Side-chain swaps in a nanobody designed against a bacterial DUF721 domain-containing protein

Target, the DUF721 protein (possibly one domain of it): MMQHIGGPLKKFLKSAGLEKGIAQQNAMETWSDVVGKNVSNNTEPIGVEHGILTVKTETPAWRQELQFQKKQIIETLNKKLNKKVIKDIRFI

Starting binder, a nanobody (VHH): QLQLVESGGGLVQAGGSMRLSCAASRNISVYVVGWHRQAPGKQRELVAKISDGSTSYADSVKGRFTISRDNTKNTVYLQMNSLKVEDTAVYYCAADFDLGKYSYWGQGTQVTVSS

In silico complex, binder last:
């Protein structure tokens, strides 16, 4: 295919990819700020889809305790994001 | 909320031994747990600390005090041997989640060491 199909399609794909990558990076950075170093070292934010942040946990004990803290964590995340983006957190 | 209840304090003669217990209302295994003490008119000081895989002690109690944890009972212990009058204080259990960002404290238990 010729260079003419690269312009509008490439611009669209770049914008969509950058916006998704920025949202994922913001979620990862915000998670670490909210939960601190110890929890961050034992967790891994994987992604955000449909307002649900998925976070991998090191052990069942971390998963259980973070469930108790979930509501406060969501509130703090949304405050730092300056909008109500995160509806729920799924700990795996 | 995580609740901590200390027990085991009381009166003991110098040179004696005593074990303090800190019972937690739920899983304590992911917390950094410390014993602190406060003598009258003094600032509260950290005495012993336990986390996953490590312990540490104030210089004034090294070799005499031992902190331990039983995760099946959600309980942290402080074994105090060779007690001195200077060890007289209210002893507090504290649990820190996420490097102290979320801290929980017990009500304290009095330890009095008589000469």
């Amino acid at each position: 295919m010729m260079q003419h199909i690269g312009g509008p399609l490439k611009k669209f794909l770049k914008s969509a990819g950058l916006e998704k990558g920025i949202a994922q990076q913001n979620a990862m950075e915000t998670w670490s700020d909210v939960v601190g170093k110890n929890v961050s070292n034992n967790t891994e934010p994987i992604g955000v889809e449909h307002g649900i942040l998925t976070v991998k946990t090191e052990t069942p004990a971390w998963r259980q305790e973070l469930q108790f803290q979930k509501k406060q964590i969501i509130e703090t995340l949304n405050k730092k994001l300056n909008k109500k983006v995160i509806k729920d957190i799924r700990f795996i | 909320q995580l609740q901590l209840v200390e027990s085991g304090g009381g009166l003991v003669q110098a040179g004696g031994s005593m074990r303090l217990s800190c019972a937690a209302s739920r899983n304590i295994s992911v917390y950094v747990v410390g014993w602190h003490r406060q003598a009258p008119g003094k600032q509260r000081e950290l005495v012993a600390k336990i986390s996953d895989g490590s312990t540490s002690y104030a210089d004034s109690v090294k070799g005499r005090f031992t902190i331990s944890r039983d995760n099946t009972k959600n309980t942290v212990y402080l074994q105090m041997n060779s007690l001195k009058v200077e060890d007289t204080a209210v002893y507090y259990c504290a649990a820190d989640f996420d490097l102290g960002k979320y801290s929980y404290w017990g009500q304290g238990t009095q330890v009095t060491v008589s000469s």

The site was a largely helical surface on the target. The binder's CDR1 loop initially lay against target A61, W62, E65 and F68, while CDR3 bridged the target segments D33 to V39 and W62 to Q72. All structures and binding effects described here were computed, and none was measured. Residues are numbered sequentially along each chain, without an antibody numbering scheme. Each trial altered the running best binder and was compared with it.

Trial 1 made the swap K101->W in CDR3, where lysine had hydrogen-bonded to the backbone of target D33 and V34. There was reason to expect that it made binding neither appreciably stronger nor weaker, and it was not kept. The tryptophan could not be placed reliably, but the tie suggested that the lysine's bonds were dispensable.

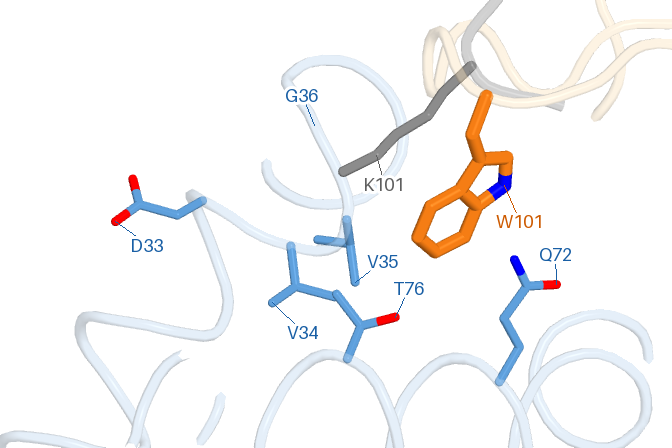
K101->W near target D33, V34, V35, G36, Q72 and T76, with the old side chain gray, the new one orange and target residues blue. Dashes in these pictures mark polar contacts in a single prediction; the text goes by what most predictions agree on, which may be fewer bonds.

Trial 2 made R26->M in CDR1, where arginine had formed a salt bridge with target E65 and rested against E65 and F68. The model expected binding to fall, and arginine stayed. The variant's pose was uncertain. Methionine is long and flexible but uncharged, so the missing salt bridge was a likely cause.

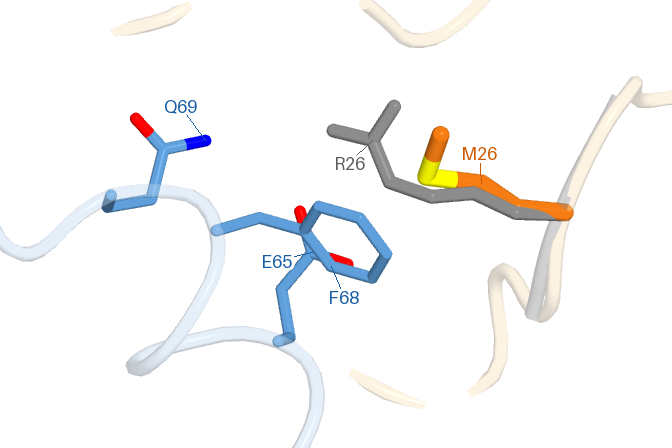
R26->M, overlaid on the earlier pose, with target E65, F68 and Q69.

Trial 3 made Y102->N in CDR3, replacing a ring that lay against target Q72. In this variant, the binder's predicted hold was stronger, and it became the running best. Asparagine hydrogen-bonded to Q72, while binder D98 lost its packing against target V35. A small amide probably suited the glutamine better than a bulky ring did.

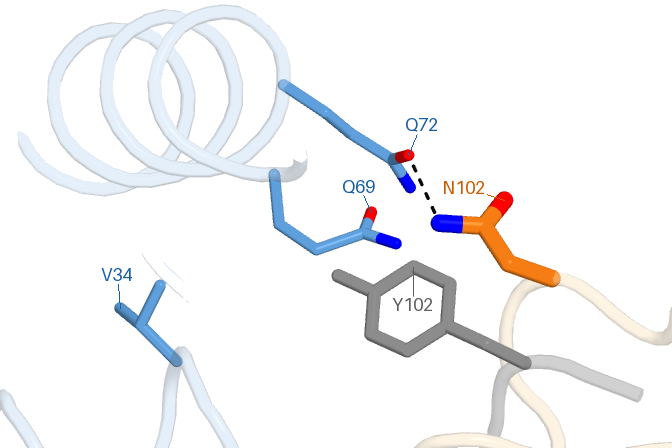
Y102->N with target V34, Q69 and Q72.

Trial 4 changed the binder by G100->F, at a CDR3 glycine with no consistent target contact. What followed for computed binding was essentially no net effect, and glycine stayed. The ring settled against target V34, Q72, I73 and T76, but binder N102 lost its hydrogen bond to Q72, which may have offset the added packing.

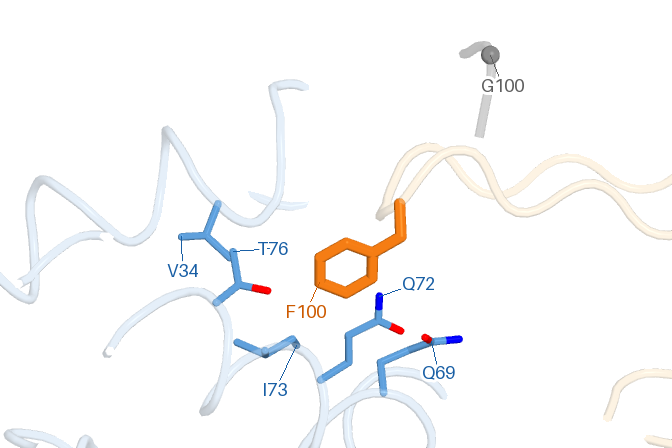
G100->F, with the old binder overlaid on the new pose, beside target V34, Q69, Q72, I73 and T76.

Trial 5 made R26->L, replacing the arginine that paired with target E65 and leaned on F68. There was reason to expect much weaker binding, and the swap was dropped. No dependable pose emerged. Leucine presumably lacked both the charge and the reach to engage the glutamate.

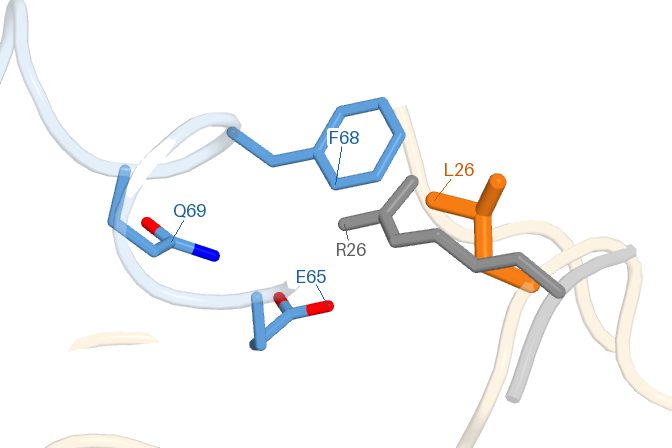
R26->L, overlaid on the earlier pose, with target E65, F68 and Q69.

Trial 6 made F97->S in CDR3, where the ring had touched target V39, W62, E65, L66 and Q69. The model expected binding to fall steeply, and serine was rejected. Its contacts could not be assigned, but a small polar residue probably left this largely hydrophobic patch uncovered.

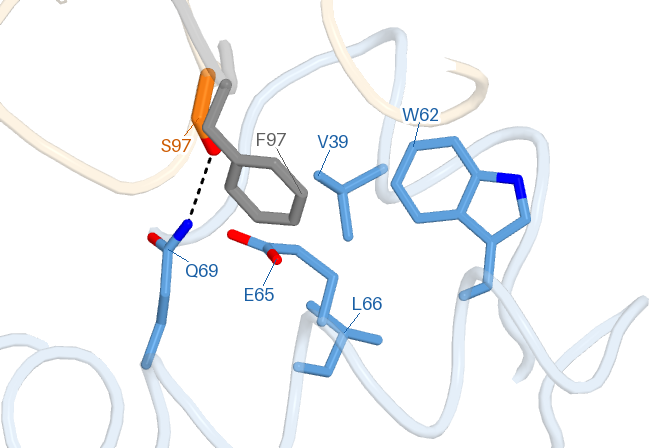
F97->S with target V39, W62, E65, L66 and Q69.

Trial 7 made F97->L, replacing the same ring on the same patch. Here the binder's predicted hold was stronger, and leucine was carried forward. It packed only against target W62, so the contacts alone did not explain the gain. A smaller hydrophobic residue may have let the loop seat more comfortably.

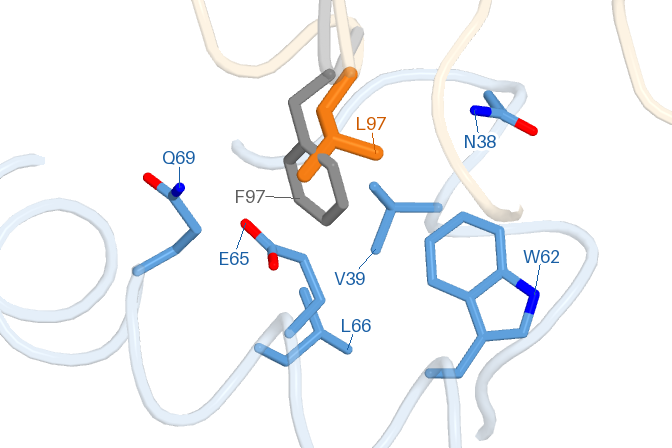
F97->L with target N38, V39, W62, E65, L66 and Q69.

Trial 8 changed the binder by R26->Y, at the arginine still engaging target E65 and F68. What followed for computed binding was severe impairment, and arginine remained. The variant could not be positioned with confidence. Tyrosine could in principle stack on F68, but apparently that could not replace a charge pair.

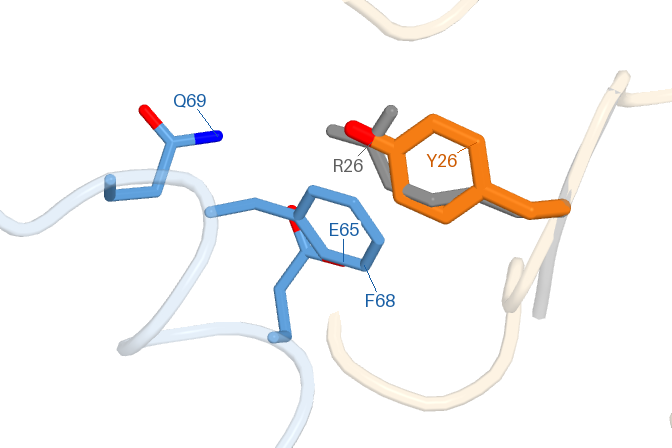
R26->Y, overlaid on the earlier pose, with target E65, F68 and Q69.

Trial 9 made L99->G in CDR3. This leucine, initially against target K37, now lay among target V35, V39, Q69 and I73, with its backbone hydrogen-bonded to Q72. There was reason to expect far weaker binding, and leucine stayed. The pose was unresolved, but glycine probably both removed hydrophobic packing and loosened the loop.

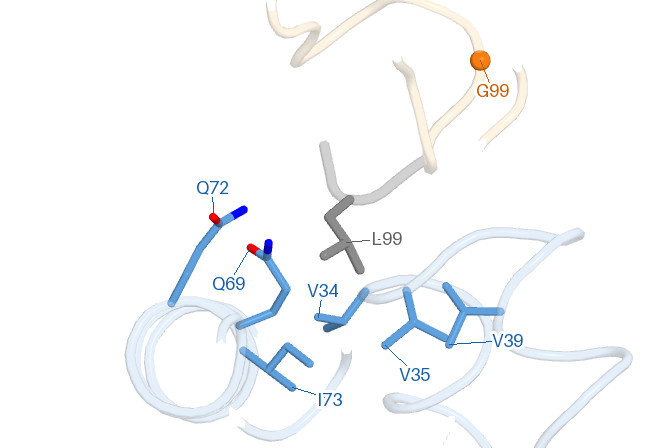
L99->G, overlaid on the earlier pose, with target V34, V35, V39, Q69, Q72 and I73.

Trial 10 made Y31->R in CDR1, where tyrosine had rested on target E65 and hydrogen-bonded to both E65 and Q69. The model expected binding to fall sharply, and the swap was discarded. No reliable geometry was obtained. Although arginine complements glutamate in charge, the position seemed to need a rigid ring and a well-placed hydroxyl.

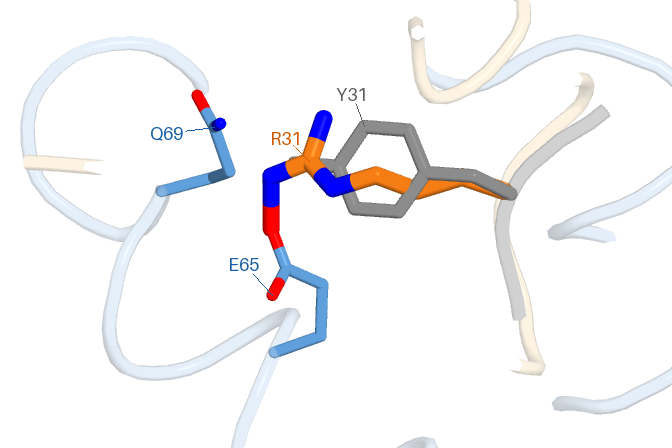
Y31->R with target E65 and Q69.

Trial 11 combined V30->F and V32->I in CDR1 with D98->S in CDR3. V30 had nestled against target A61, W62 and E65, its backbone hydrogen-bonded to N38. V32 had only grazed target N38, and D98 the target stretch from V34 to N38. In this variant, the predicted hold was much weaker, and none of the swaps was kept. The pose was uncertain. Crowding at position 30 was plausible, but no single swap could be blamed.

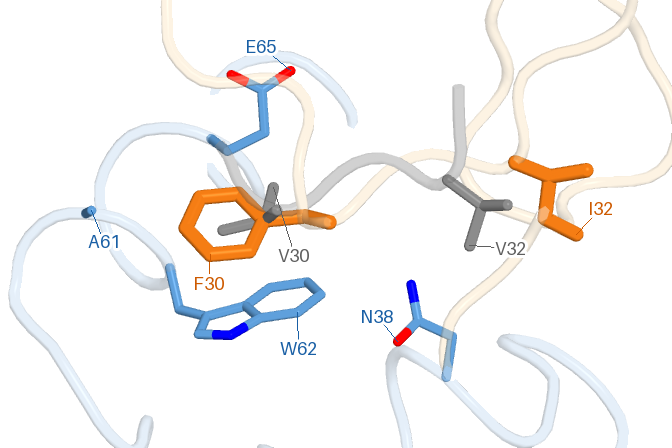
V30->F and V32->I with target N38, A61, W62 and E65.

Trial 12 again changed the binder by G100->F, at a glycine that now brushed target V34. What followed for computed binding was a large enhancement, and the variant became the running best. The ring covered target V34, Q72, I73 and T76, and target N38 exchanged its hydrogen bond with the backbone of binder V30 for one with that of L97. Only F97->L distinguished this variant from that of trial 4, suggesting that leucine let the loop profit from the new ring.

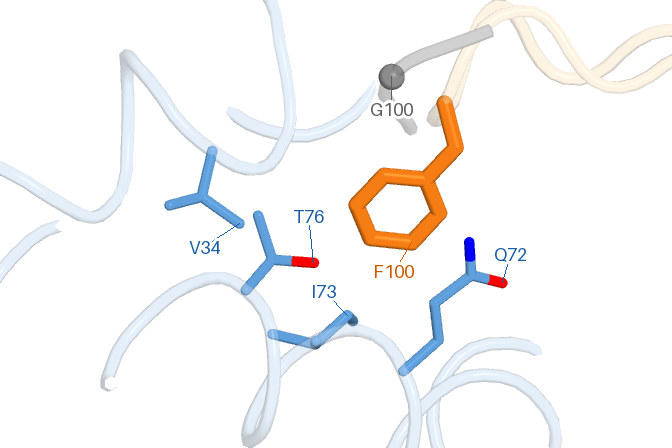
G100->F with target V34, Q72, I73 and T76.

Trial 13 combined V30->L, Y31->K and F100->Y. The valine had touched target A61, W62 and E65, the tyrosine had bonded to target E65 and Q69, and the phenylalanine had covered target V34, Q72, I73 and T76. There was reason to expect much weaker binding, and all three were dropped. No trustworthy pose was found. Losing Y31 echoed trial 10, although extra bulk at 30 or a hydroxyl at 100 could also have contributed.

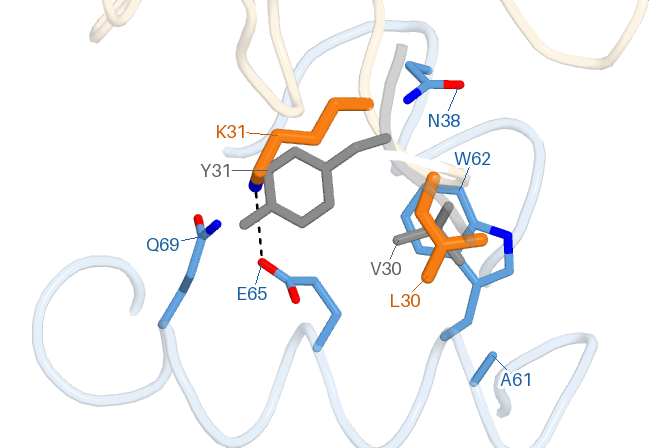
V30->L and Y31->K with target N38, A61, W62, E65 and Q69.

Trial 14 made S29->Y in CDR1, where serine had lightly touched target A61. The model expected binding to fall greatly, and serine stayed. Tyrosine lay against A61 and hydrogen-bonded to target T59, while binder N27 gained packing with A61 and hydrogen bonds to target Q64 and E65. However, binder Y31 lost its bond to target Q69, and binder F100 its packing with target V34. The new contacts may have pulled the binder away from more valuable ones.

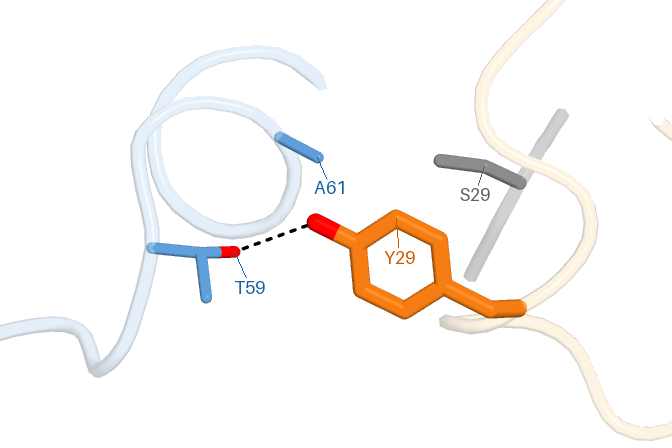
S29->Y with target T59 and A61.

Trial 15 combined V33->I in CDR1, S54->G in CDR2 and S103->V in CDR3, at positions without persistent target contacts. In this variant, the predicted hold was stronger, and all three were carried forward. The new residues made no steady contacts either, but binder N102 regained its hydrogen bond to target Q72. An indirect effect on loop shape seemed likely, though it could not be assigned to one swap.

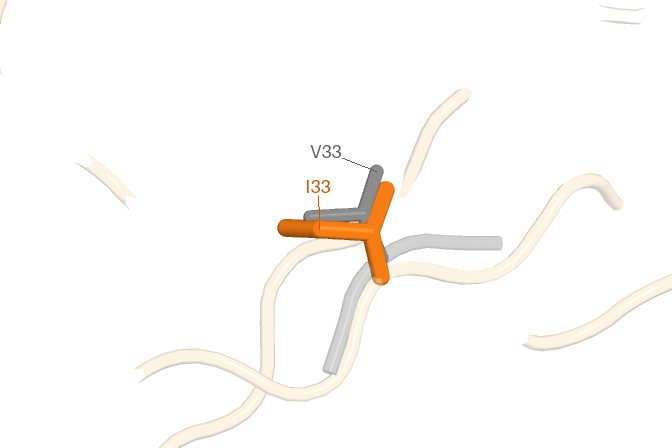
V33->I, with no target residue close enough to be drawn.

Trial 16 changed the binder by N102->Y, restoring the starting residue where asparagine bonded to target Q72. What followed for computed binding was impairment, and asparagine stayed. Tyrosine found no stable target contact, which supported the inference from trial 3 that the amide's hydrogen bond was useful.

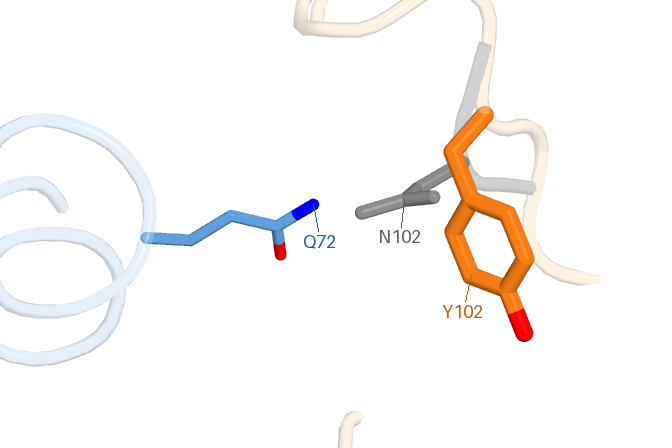
N102->Y with target Q72.

Trial 17 made F100->G, removing the ring that covered target V34, Q72, I73 and T76. There was reason to expect far weaker binding, and phenylalanine stayed. Glycine made no lasting contact. Binder L97 gained packing with target Q69, but the backbone bond to target N38 returned from L97 to binder V30. The ring thus appeared both to cover its patch and to influence how the loops sat.

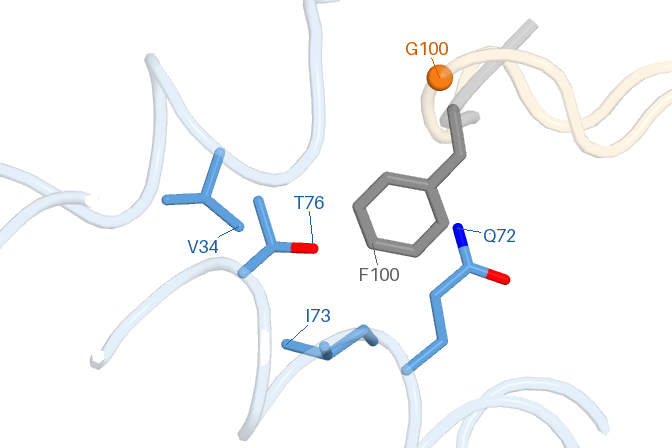
F100->G with target V34, Q72, I73 and T76.

Trial 18 made D98->L in CDR3, where aspartate had skimmed target V35 and N38. The model expected binding to hold roughly steady, and the running best was unchanged. Leucine lay against N38, and binder L97 gained contacts with target E65 and Q69. These additions brought no evident benefit, perhaps because position 98 was peripheral.

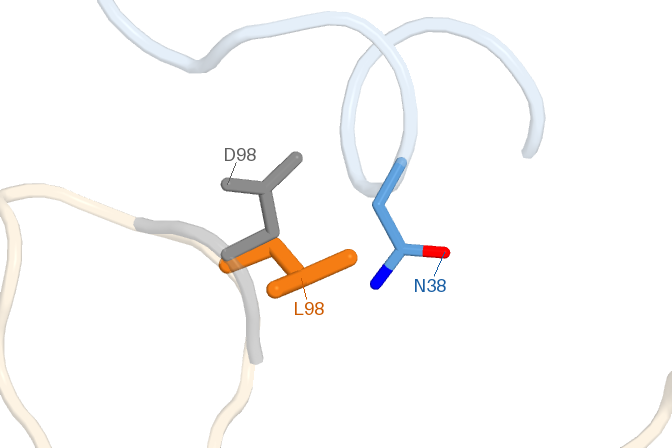
D98->L with target N38.

The best design overall came from trial 15 and carried V33->I, S54->G, F97->L, G100->F, Y102->N and S103->V. It was predicted to bind far better than the starting nanobody, and its interface was modelled with confidence.

Final binder: QLQLVESGGGLVQAGGSMRLSCAASRNISVYVIGWHRQAPGKQRELVAKISDGGTSYADSVKGRFTISRDNTKNTVYLQMNSLKVEDTAVYYCAADLDLFKNVYWGQGTQVTVSS

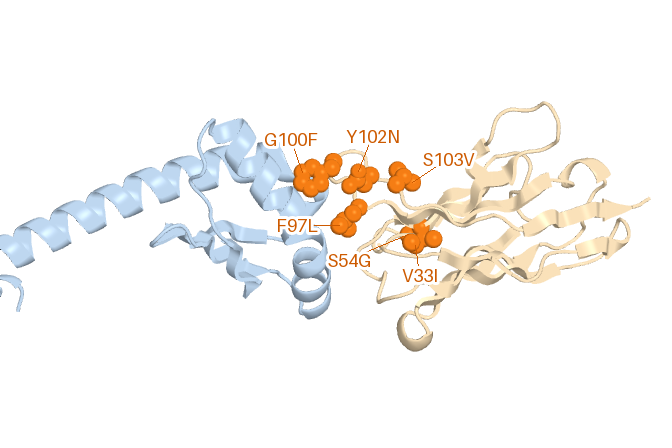
The whole final complex, with the target pale blue, the binder pale orange and side chains that differ from the start as orange spheres.

Against this target, the predictions favored a hydrophobic CDR3 bordered by hydrogen bonds. Binder L97 lay against target W62, binder L99 against target V35, V39 and Q69, and binder F100 across target V34, Q72, I73 and T76. Position 97 did best with a medium-sized aliphatic side chain, and the ring at 100 helped only once that was present. At the border, the small amide of binder N102 bonded to target Q72, and binder Y104, which was never varied, to target Q69.

In CDR1, the predictions favored a long, positively charged arginine at 26 for target E65 and F68, and a tyrosine at 31 for target E65 and Q69. A compact valine at 30 fitted target A61, W62 and E65, although alternatives were tested only alongside other swaps. Binder positions 98 and 101 each tolerated a very different residue. The changes to avoid, by these predictions, were an uncharged residue at 26, a bulky ring at 29 or 102, a flexible cation at 31, a small polar residue at 97, and glycine at 99 or 100.